# Side-chain replacements in an antibody Fv against a Luteibacter DUF2188 protein

The target was a DUF2188 domain-containing protein from Luteibacter, possibly a single domain of it: MARTILYLPYNAAPRGQWIVRRNADMVGQFPTRDEAFSHARALVAAIRAQRGNEADLKVEDENGNWRYEAIPAEASTTH

Starting Fv, with each chain numbered sequentially: VH: DVQLQESGPSLVKPSQTLSLTCSVTGDSLTGGLWSWIRKFPGNRLEYMGFVFSKDIRFYNPSLKSRISITRDTSKNQYYLDLNSVTTEDTATYYCANQTKLYWGQGTLVTVSA VL: DIVLTQSPATLSVTPGNSVSLSCRASQSVSKVLHWYQQKSHESPRLLIKYATTLMSGIPSRFSGSGSGTDFTLSINSVETEDFGMYFCQQFFELPSTFGGGTKLEIK

The predicted pose of the binder on its target:
């Protein structure tokens, strides 16, 4: 069983990129937070769909506070 | 400047495996949600799944037992295999990057005896 | 799965008039809703991403609005090249899902 946490740091730079990372590895970079968020949510859902794997998304707000994003585990298949 | 081109057979018999290739130019396969999407007669669209890496893939639960999406980064190609097809699998098949929202032109595949 | 309901199914319009196309989601998709135009035998053409962001090269007569469950694509002063199919897509939850489409046709 593998556990994966993806991180979406807050990008304070006006012309910077929004980065999705797994530990130190970048798994995506995007011009907007919406794109980074959508990508990260998709990856978490895909990892969770693989049996025995756990995944979560942690998002930093503009104040530097980190929160887990509520992403339902395969909600369409297991209500 | 990004192009996605589907290739493969246009006619497949029931019970066979439908195999398609998406050739990508102008972008790298690394870091994207490289997807297959199909459009049935009557304009209904279905998201089939994506490959992101060797270890991260998603398949629509409606197709999970029949579908495989793989890639070859050295050829900049990714693939669809759909097993045990029936006439209900007749559709136009698109490859698509769902991170940047690029689509291929689509290829019609007819499943008929 | 999140169901996207597009209305109307067909919209007949005289060129020069303005129209609005509706996409309603069965649950919130935040702003992760995209609009496409597709003409016969062509690839889908992305018009609007993330509910409101107009894509480069798309005429400014197109605009998108909405968030959550109710989304609108607006076309001001429809031109003859605008006739065709329009569909919405959510990518907020997997599997991504699509609306049934609105056919825009000449009145």
């Amino acid at each position: 069983m593998a556990r994966t946490i993806l991180y979406l740091p807050y990008n304070a730079a006006p012309r910077g990129q929004w980065i999705v990372r797994r530990n130190a590895d970048m798994v995506g970079q995007f011009p907007t937070r919406d794109e980074a968020f959508s990508h990260a949510r998709a990856l978490v859902a895909a990892i969770r769909a693989q049996r025995g794997n756990e995944a979560d998304l942690k998002v930093e707000d503009e104040n530097g506070n980190w929160r887990y994003e509520a992403i339902p585990a395969e909600a369409s298949t297991t209500h | 400047d990004v192009q996605l081109q589907e290739s493969g057979p246009s006619l497949v018999k029931p019970s066979q495996t439908l195999s398609l290739t998406c050739s990508v130019t102008g972008d790298s396969l690394t870091g994207g949600l490289w997807s297959w999407i199909r459009k049935f007669p009557g304009n209904r669209l279905e998201y089939m799944g994506f490959v992101f890496s060797k270890d991260i893939r998603f398949y629509n639960p409606s197709l999970k037992s029949r579908i495989s999406i793989t890639r070859d980064t050295s050829k900049n190609q990714y693939y669809l295999d759909l097993n045990s097809v029936t006439t209900e699998d007749t559709a136009t098949y698109y490859c698509a990057n769902q991170t940047k929202l690029y689509w291929g032109q689509g290829t019609l595949v007819t499943v008929s005896a | 799965d999140i169901v996207l309901t597009q209305s109307p199914a067909t919209l007949s319009v005289t060129p020069g008039n303005s129209v609005s196309l509706s996409c309603r989601a069965s649950q919130s998709v935040s702003k992760v809703l995209h609009w496409y135009q597709q003409k016969s035998h062509e690839s889908p053409r992305l018009l609007i991403k993330y509910a409101t962001t107009l894509m480069s090269g798309i005429p400014s007569r197109f605009s998108g609005s909405g968030s959550g469950t109710d989304f609108t694509l607006s076309i001001n002063s429809v031109e003859t090249e605008d006739f065709g199919m329009y569909f919405c897509q959510q990518f907020f939850e997997l599997p991504s899902t699509f609306g049934g489409g609105t056919k825009l046709e000449i009145k």

All structures and effects on binding described here were computed, and none has been tested by experiment.

## Heavy Asp55 to Leu and Ile56 to Arg

Replacing heavy Asp55 with Leu and Ile56 with Arg, both in CDR-H2, ranked far lower than the starting sequence, which remained the working design. Asp55 had made a backbone hydrogen bond to target Gln50, and Ile56 had rested on target Ile47. The variant could not be placed reliably. A charge beside nonpolar Ile47 may have been costly, but the replacements were not tested separately.

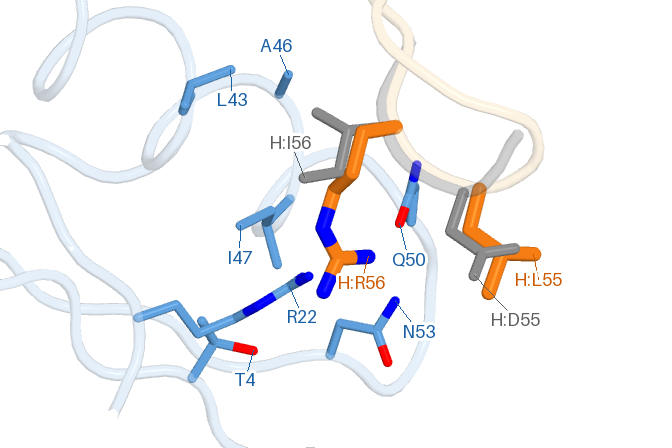
Heavy Asp55 to Leu and Ile56 to Arg, overlaid on the earlier pose near target Ile47 and Gln50, with old side chains gray, new ones orange and target residues blue. Here and below, any dashes link polar atoms that lie close in one sampled model; the text counts only contacts that most of the models share.

## Heavy Phe50 to Tyr and Phe58 to Leu, light Phe92 to Val

Heavy Phe50 to Tyr and Phe58 to Leu in CDR-H2, with light Phe92 to Val in CDR-L3, were computed to be strongly unfavorable and were dropped. Phe50 had covered Ala42 and Ala46 on the target helix, Phe58 had grazed Ala46, and Phe92 had lain against target Arg41, hydrogen-bonding to it through the backbone. No dependable complex emerged to show which change mattered.

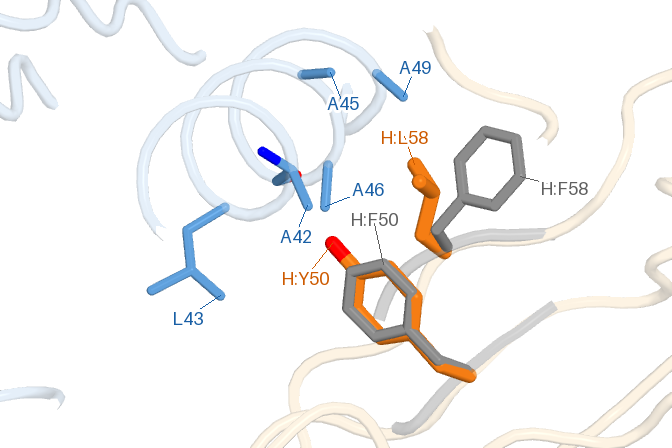
Heavy Phe50 to Tyr and Phe58 to Leu, overlaid on the earlier pose near target Ala42, Leu43 and Ala46.

## Heavy Phe50 to Leu and Phe52 to Met

A variant with heavy Phe50 to Leu and Phe52 to Met, in CDR-H2, ranked about level with the working design and was not kept. Leu50 made no consistent contact, while Met52 preserved packing on target His39 and Leu43 but lost Val27. Heavy Leu33 and Ile56 picked up target Ala42 and Leu43, respectively, perhaps compensating. Heavy Lys54 approached the like-charged target Arg22, and light Lys49 lost its salt bridge to target Glu35.

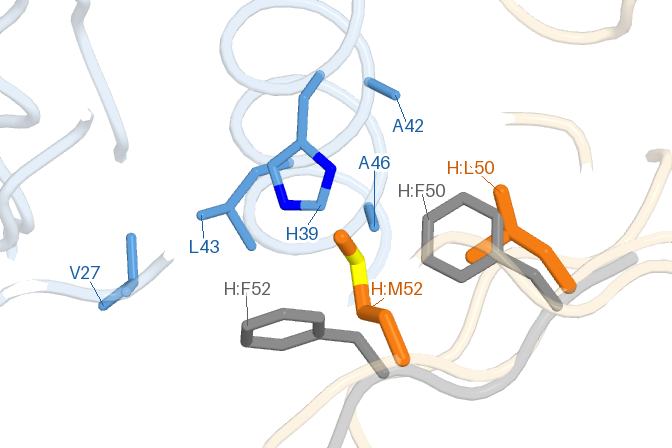
Heavy Phe50 to Leu and Phe52 to Met beside target Val27, His39, Ala42, Leu43 and Ala46.

## Light Tyr50 to His

Changing light Tyr50 to His in CDR-L2 left predicted binding essentially unchanged, so Tyr stayed. The smaller ring still met target Asp34 and Glu35 but no longer packed against Ser38, suggesting that this contact contributed little.

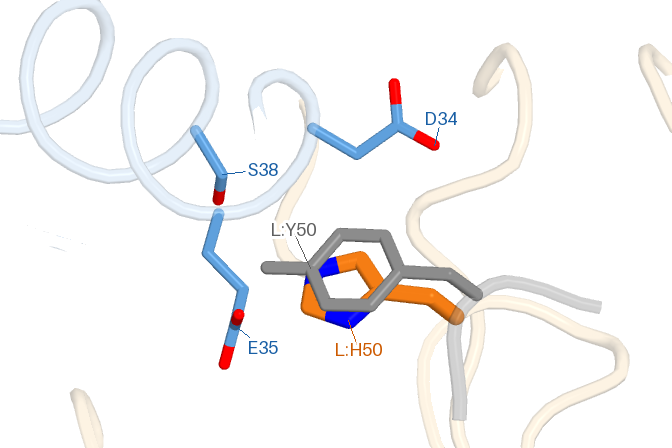
Light Tyr50 to His beside target Asp34, Glu35 and Ser38.

## Heavy Leu33 to Arg and Asp55 to Tyr, light Lys49 to Pro

The combination of heavy Leu33 to Arg in CDR-H1, heavy Asp55 to Tyr and light framework Lys49 to Pro was predicted to bind much more weakly and was discarded. Previously, Leu33 had packed against target His39, Asp55 had bonded to target Gln50, and Lys49 had paired with target Glu35. The new binding mode was uncertain. Burying an arginine or straining the framework with proline could each have contributed.

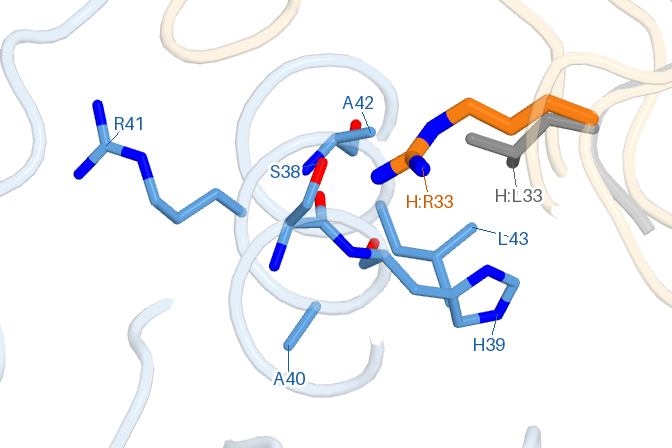
Heavy Leu33 to Arg, overlaid on the earlier pose near target His39, Ala42 and Leu43.

## Light Phe91 to Leu

Light Phe91 to Leu, in CDR-L3, was computed to be neutral and was not adopted. A backbone hydrogen bond to target Ser38 gave way to marginal contact, so neither that bond nor the ring appeared essential.

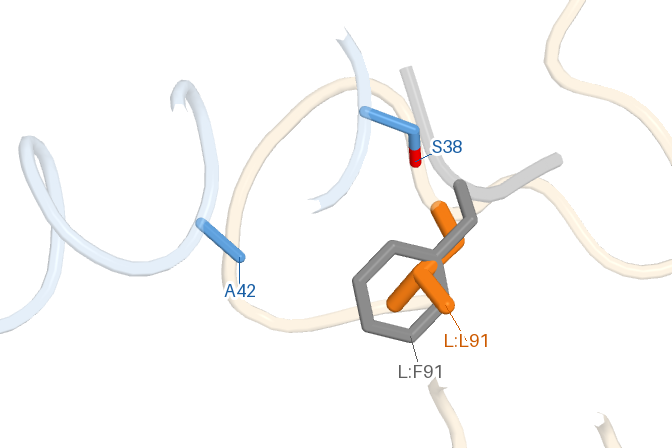
Light Phe91 to Leu beside target Ser38 and Ala42.

## Heavy Gly31 to Ser and Phe50 to Ile

With heavy Gly31 to Ser in CDR-H1 and Phe50 to Ile, the variant ranked lower and was set aside. Gly31 had brushed target His39 and Phe50 had covered target Ala42 and Ala46, but neither new residue held a contact. Added packing by heavy Ile56 on target Leu43 and Ala46, and by light Val32 on target Ser38, evidently did not suffice. Because Leu50 had also lost contact without an overall penalty, the missing ring alone did not explain the decline.

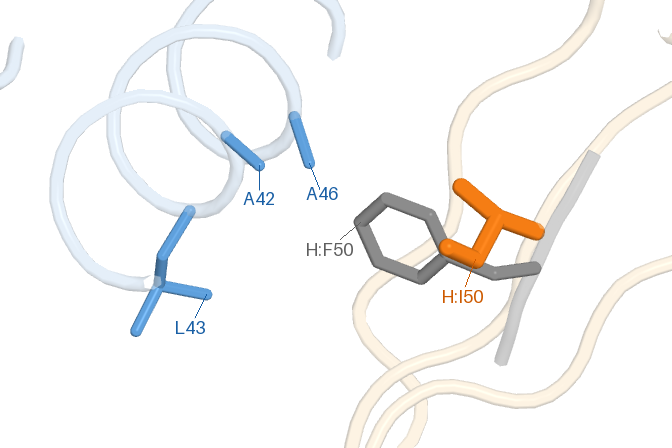
Heavy Phe50 to Ile beside target Ala42, Leu43 and Ala46.

## Light Tyr50 to Gly and Phe92 to Tyr

Light Tyr50 to Gly and Phe92 to Tyr together made no appreciable difference to the ranking, and neither was retained. Gly50 gave up the packing on target Asp34, Glu35 and Ser38, while Tyr92 reproduced both the packing and the backbone hydrogen bond at target Arg41. Unless the changes offset each other, the light Tyr50 ring was dispensable.

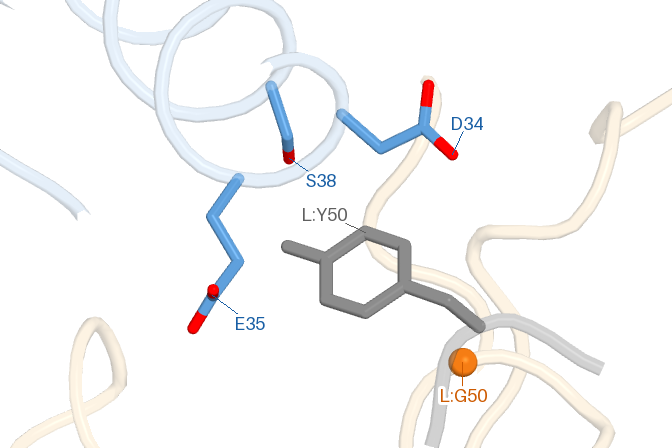
Light Tyr50 to Gly beside target Asp34, Glu35 and Ser38.

## Light Leu94 to Phe

Replacing light Leu94 with Phe in CDR-L3 was computed to be highly unfavorable, and Leu was kept. Leucine had fitted against target Ala42 and Ala45, whereas the variant had no well-defined binding position. Alanines let a partner approach the helix backbone closely, so the larger, rigid ring probably lacked room.

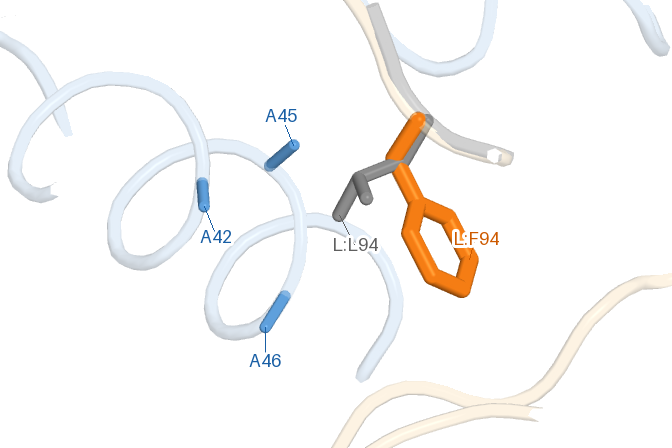
Light Leu94 to Phe, overlaid on the earlier pose near target Ala42, Ala45 and Ala46.

## Heavy Leu33 to Thr, Phe52 to Asn and Phe58 to Leu

Heavy Leu33 to Thr, Phe52 to Asn and Phe58 to Leu ranked far lower as a set and were not carried forward. The original side chains had together touched target Val27, His39, Leu43 and, lightly, Ala46. The variant could not be positioned with confidence. Shrinking all three plausibly removed too much nonpolar surface.

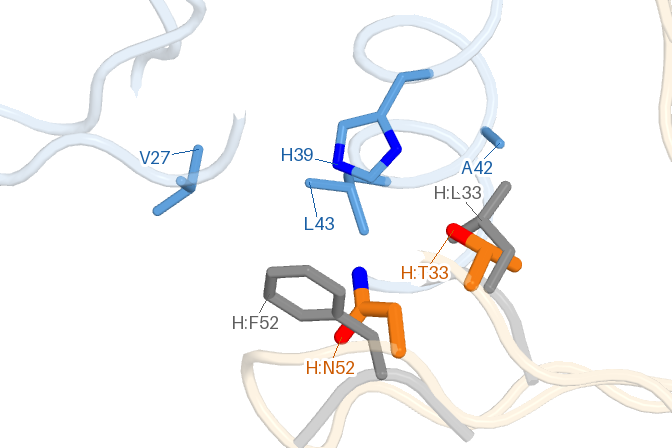
Heavy Leu33 to Thr and Phe52 to Asn, overlaid on the earlier pose near target Val27, His39 and Leu43.

## Heavy Phe52 to His

The variant carrying heavy Phe52 to His was predicted to bind more tightly and became the working design. Like Phe, His packed against target Val27 and Leu43, but it also hydrogen-bonded to the backbone of Val27 in a target strand. It gave up packing on target His39, which heavy Thr99 in CDR-H3 took over. The benefit probably came from a ring that could both cover nonpolar side chains and satisfy a backbone polar group.

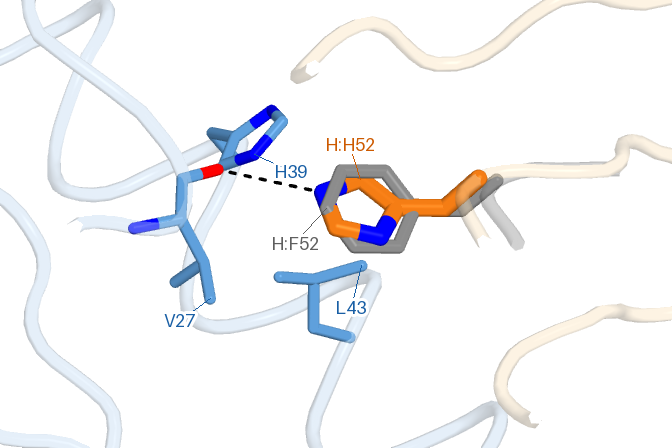
Heavy Phe52 to His beside target Val27, His39 and Leu43.

## Heavy Leu33 to Trp and Arg57 to Phe

Predicted binding was much weaker after heavy Leu33 to Trp and, in CDR-H2, Arg57 to Phe, so both were discarded. Trp33 reached beyond target His39 to Ala42 and Leu43, and Phe57 packed on target Gln50, which Arg had only skimmed. Light Val32 also met target Ser38. However, heavy Phe50 lost target Ala42, and the hydrogen bonds from heavy Asp55 to target Gln50 and heavy Thr99 to target His39 disappeared. The added bulk may have displaced better-fitting neighbors.

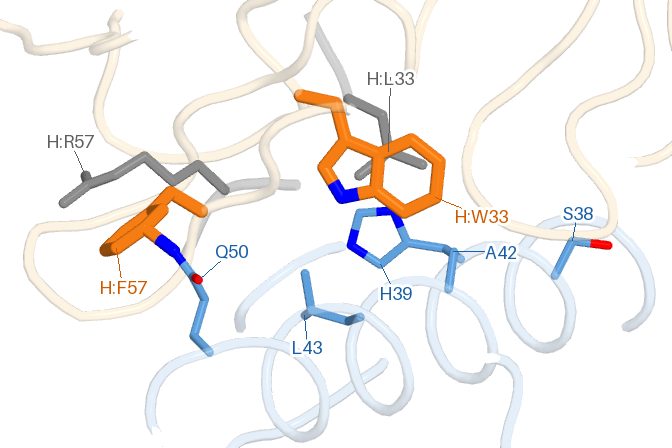
Heavy Leu33 to Trp and Arg57 to Phe beside target His39, Ala42, Leu43 and Gln50.

## Heavy Gly32 to Arg, light Tyr50 to Arg and Thr97 to Ser

Heavy Gly32 to Arg in CDR-H1, light Tyr50 to Arg and light Thr97 to Ser in CDR-L3 ranked about the same as the working design, which was retained. Light Arg50 traded some packing for hydrogen bonds to target Ser38 and the Asp34 backbone. Heavy position 32 stayed in only slight contact, and light position 97 in none that persisted. Any gain may have been canceled as heavy Thr99 lost target His39 and heavy Phe50 lost target Leu43.

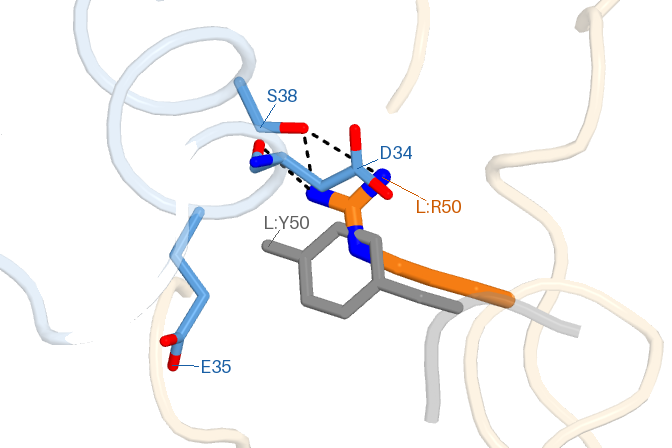
Light Tyr50 to Arg beside target Asp34, Glu35 and Ser38.

## Heavy Leu33 to Phe and His52 to Phe, light Tyr50 to Asn

Combining heavy Leu33 to Phe, heavy His52 back to Phe and light Tyr50 to Asn was computed to be unfavorable, and none was kept. Phe52 could not bond to the target Val27 backbone, and light Asn50 packed only on target Glu35. Much like Trp, Phe33 spread onto target Ala42 and Leu43, while heavy Phe50 lost both and heavy Thr99 lost its hydrogen bond to target His39. Reversing the earlier gain probably contributed, possibly along with crowding at position 33.

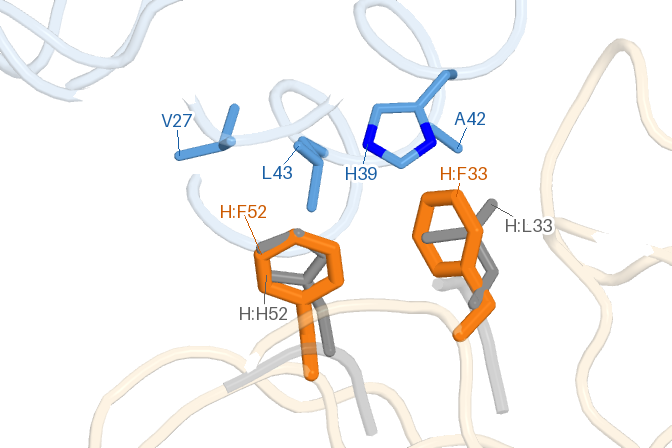
Heavy Leu33 to Phe and His52 to Phe beside target Val27, His39, Ala42 and Leu43.

## Heavy Arg57 to Tyr, light Phe91 to Thr and Phe92 to Tyr

Heavy Arg57 to Tyr, light Phe91 to Thr and light Phe92 to Tyr ranked higher together, and all entered the working design. Tyr57 turned a glancing contact with target Gln50 into packing and a backbone hydrogen bond. Thr91 made a backbone hydrogen bond to target Ser38, which Phe91 had only grazed in the His52 design, and Tyr92 maintained the contacts with target Arg41. Both new bonds used binder backbone atoms, so the side chains may have helped by positioning their loops, though no single replacement could be credited.

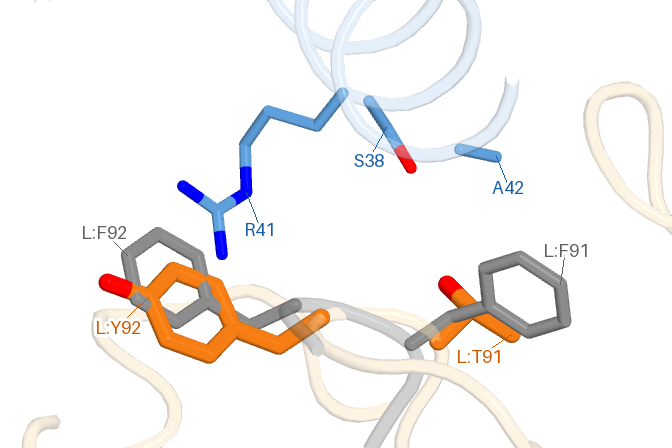
Light Phe91 to Thr and Phe92 to Tyr beside target Ser38, Arg41 and Ala42.

## Heavy Gly31 to Asn and Phe58 to Trp

A variant with heavy Gly31 to Asn and Phe58 to Trp was predicted to bind more tightly and replaced the working design. Gly31 had by then made a backbone hydrogen bond to target His39; Asn instead bonded to the backbone of target Gln29 and packed on Phe30. The larger Trp58 ring settled on target Ala46, which Phe had scarcely reached.

Heavy Leu33 gained target Ala42, and light Tyr50 bonded to the target Asp34 backbone. Heavy Tyr57 lost its packing on target Gln50, as did light Leu94 on target Ala45 and Ala46. Another anchor on the strand and fuller coverage of the helix were both plausible sources of the gain.

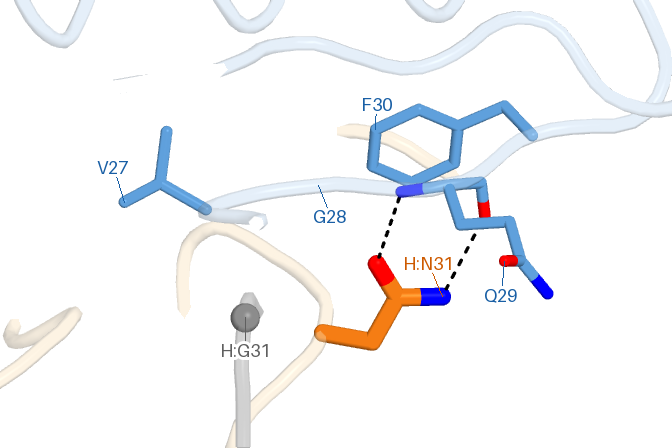
Heavy Gly31 to Asn beside target Val27, Gly28, Gln29 and Phe30.

## Heavy Phe50 to Tyr

On its own, heavy Phe50 to Tyr ranked far lower, and Phe was retained. The ring had sat against target Ala42, Leu43 and Ala46, and the variant yielded no trustworthy model of the complex. The added hydroxyl probably found neither space nor a hydrogen-bond partner on this nonpolar patch, which might also account for the earlier Tyr50 result in the heavy chain.

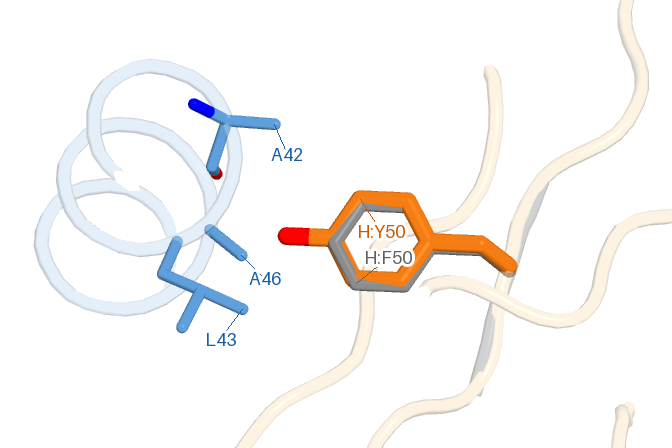
Heavy Phe50 to Tyr, overlaid on the earlier pose near target Ala42, Leu43 and Ala46.

## The resulting design

The best design carried heavy Asn31, His52, Tyr57 and Trp58 with light Thr91 and Tyr92. It ranked far higher than the start, and its interface was modeled with confidence.

Final sequences: VH: DVQLQESGPSLVKPSQTLSLTCSVTGDSLTNGLWSWIRKFPGNRLEYMGFVHSKDIYWYNPSLKSRISITRDTSKNQYYLDLNSVTTEDTATYYCANQTKLYWGQGTLVTVSA VL: DIVLTQSPATLSVTPGNSVSLSCRASQSVSKVLHWYQQKSHESPRLLIKYATTLMSGIPSRFSGSGSGTDFTLSINSVETEDFGMYFCQQTYELPSTFGGGTKLEIK

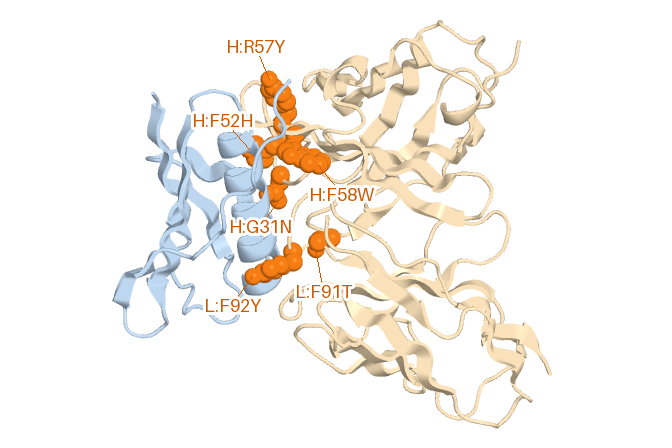
The final complex, with the target pale blue, the binder pale orange and side chains differing from the start shown as orange spheres.

## What the predictions favored against this target

The predictions favored closely fitted nonpolar side chains over Ala42, Leu43, Ala46 and Ile47 of the target helix, supplied by heavy Leu33, Phe50, Ile56 and Trp58 and light Leu94. Along the target strand, they favored side chains that both packed and hydrogen-bonded to the backbone: heavy His52 at Val27 and, less certainly, heavy Asn31 at Gln29 and Phe30.

Around this core, heavy Thr99 engaged target His39, and heavy Asp55 formed a salt bridge with target Arg22 and a backbone bond to Gln50. Light Thr91 and an aromatic residue at light position 92 met target Ser38 and Arg41. Light position 50 tolerated varied side chains, and light Glu93 remained near the like-charged target Glu74, a possible repulsion that went unexplored.

The clearest replacements to avoid were Tyr at heavy position 50 and Phe at light position 94, each strongly unfavorable alone. Every variant altering heavy Leu33 or Asp55 also ranked lower, although always with other changes present. Larger rings at heavy position 33 touched more of the target while their neighbors lost contacts, so the predictions favored fit over added bulk.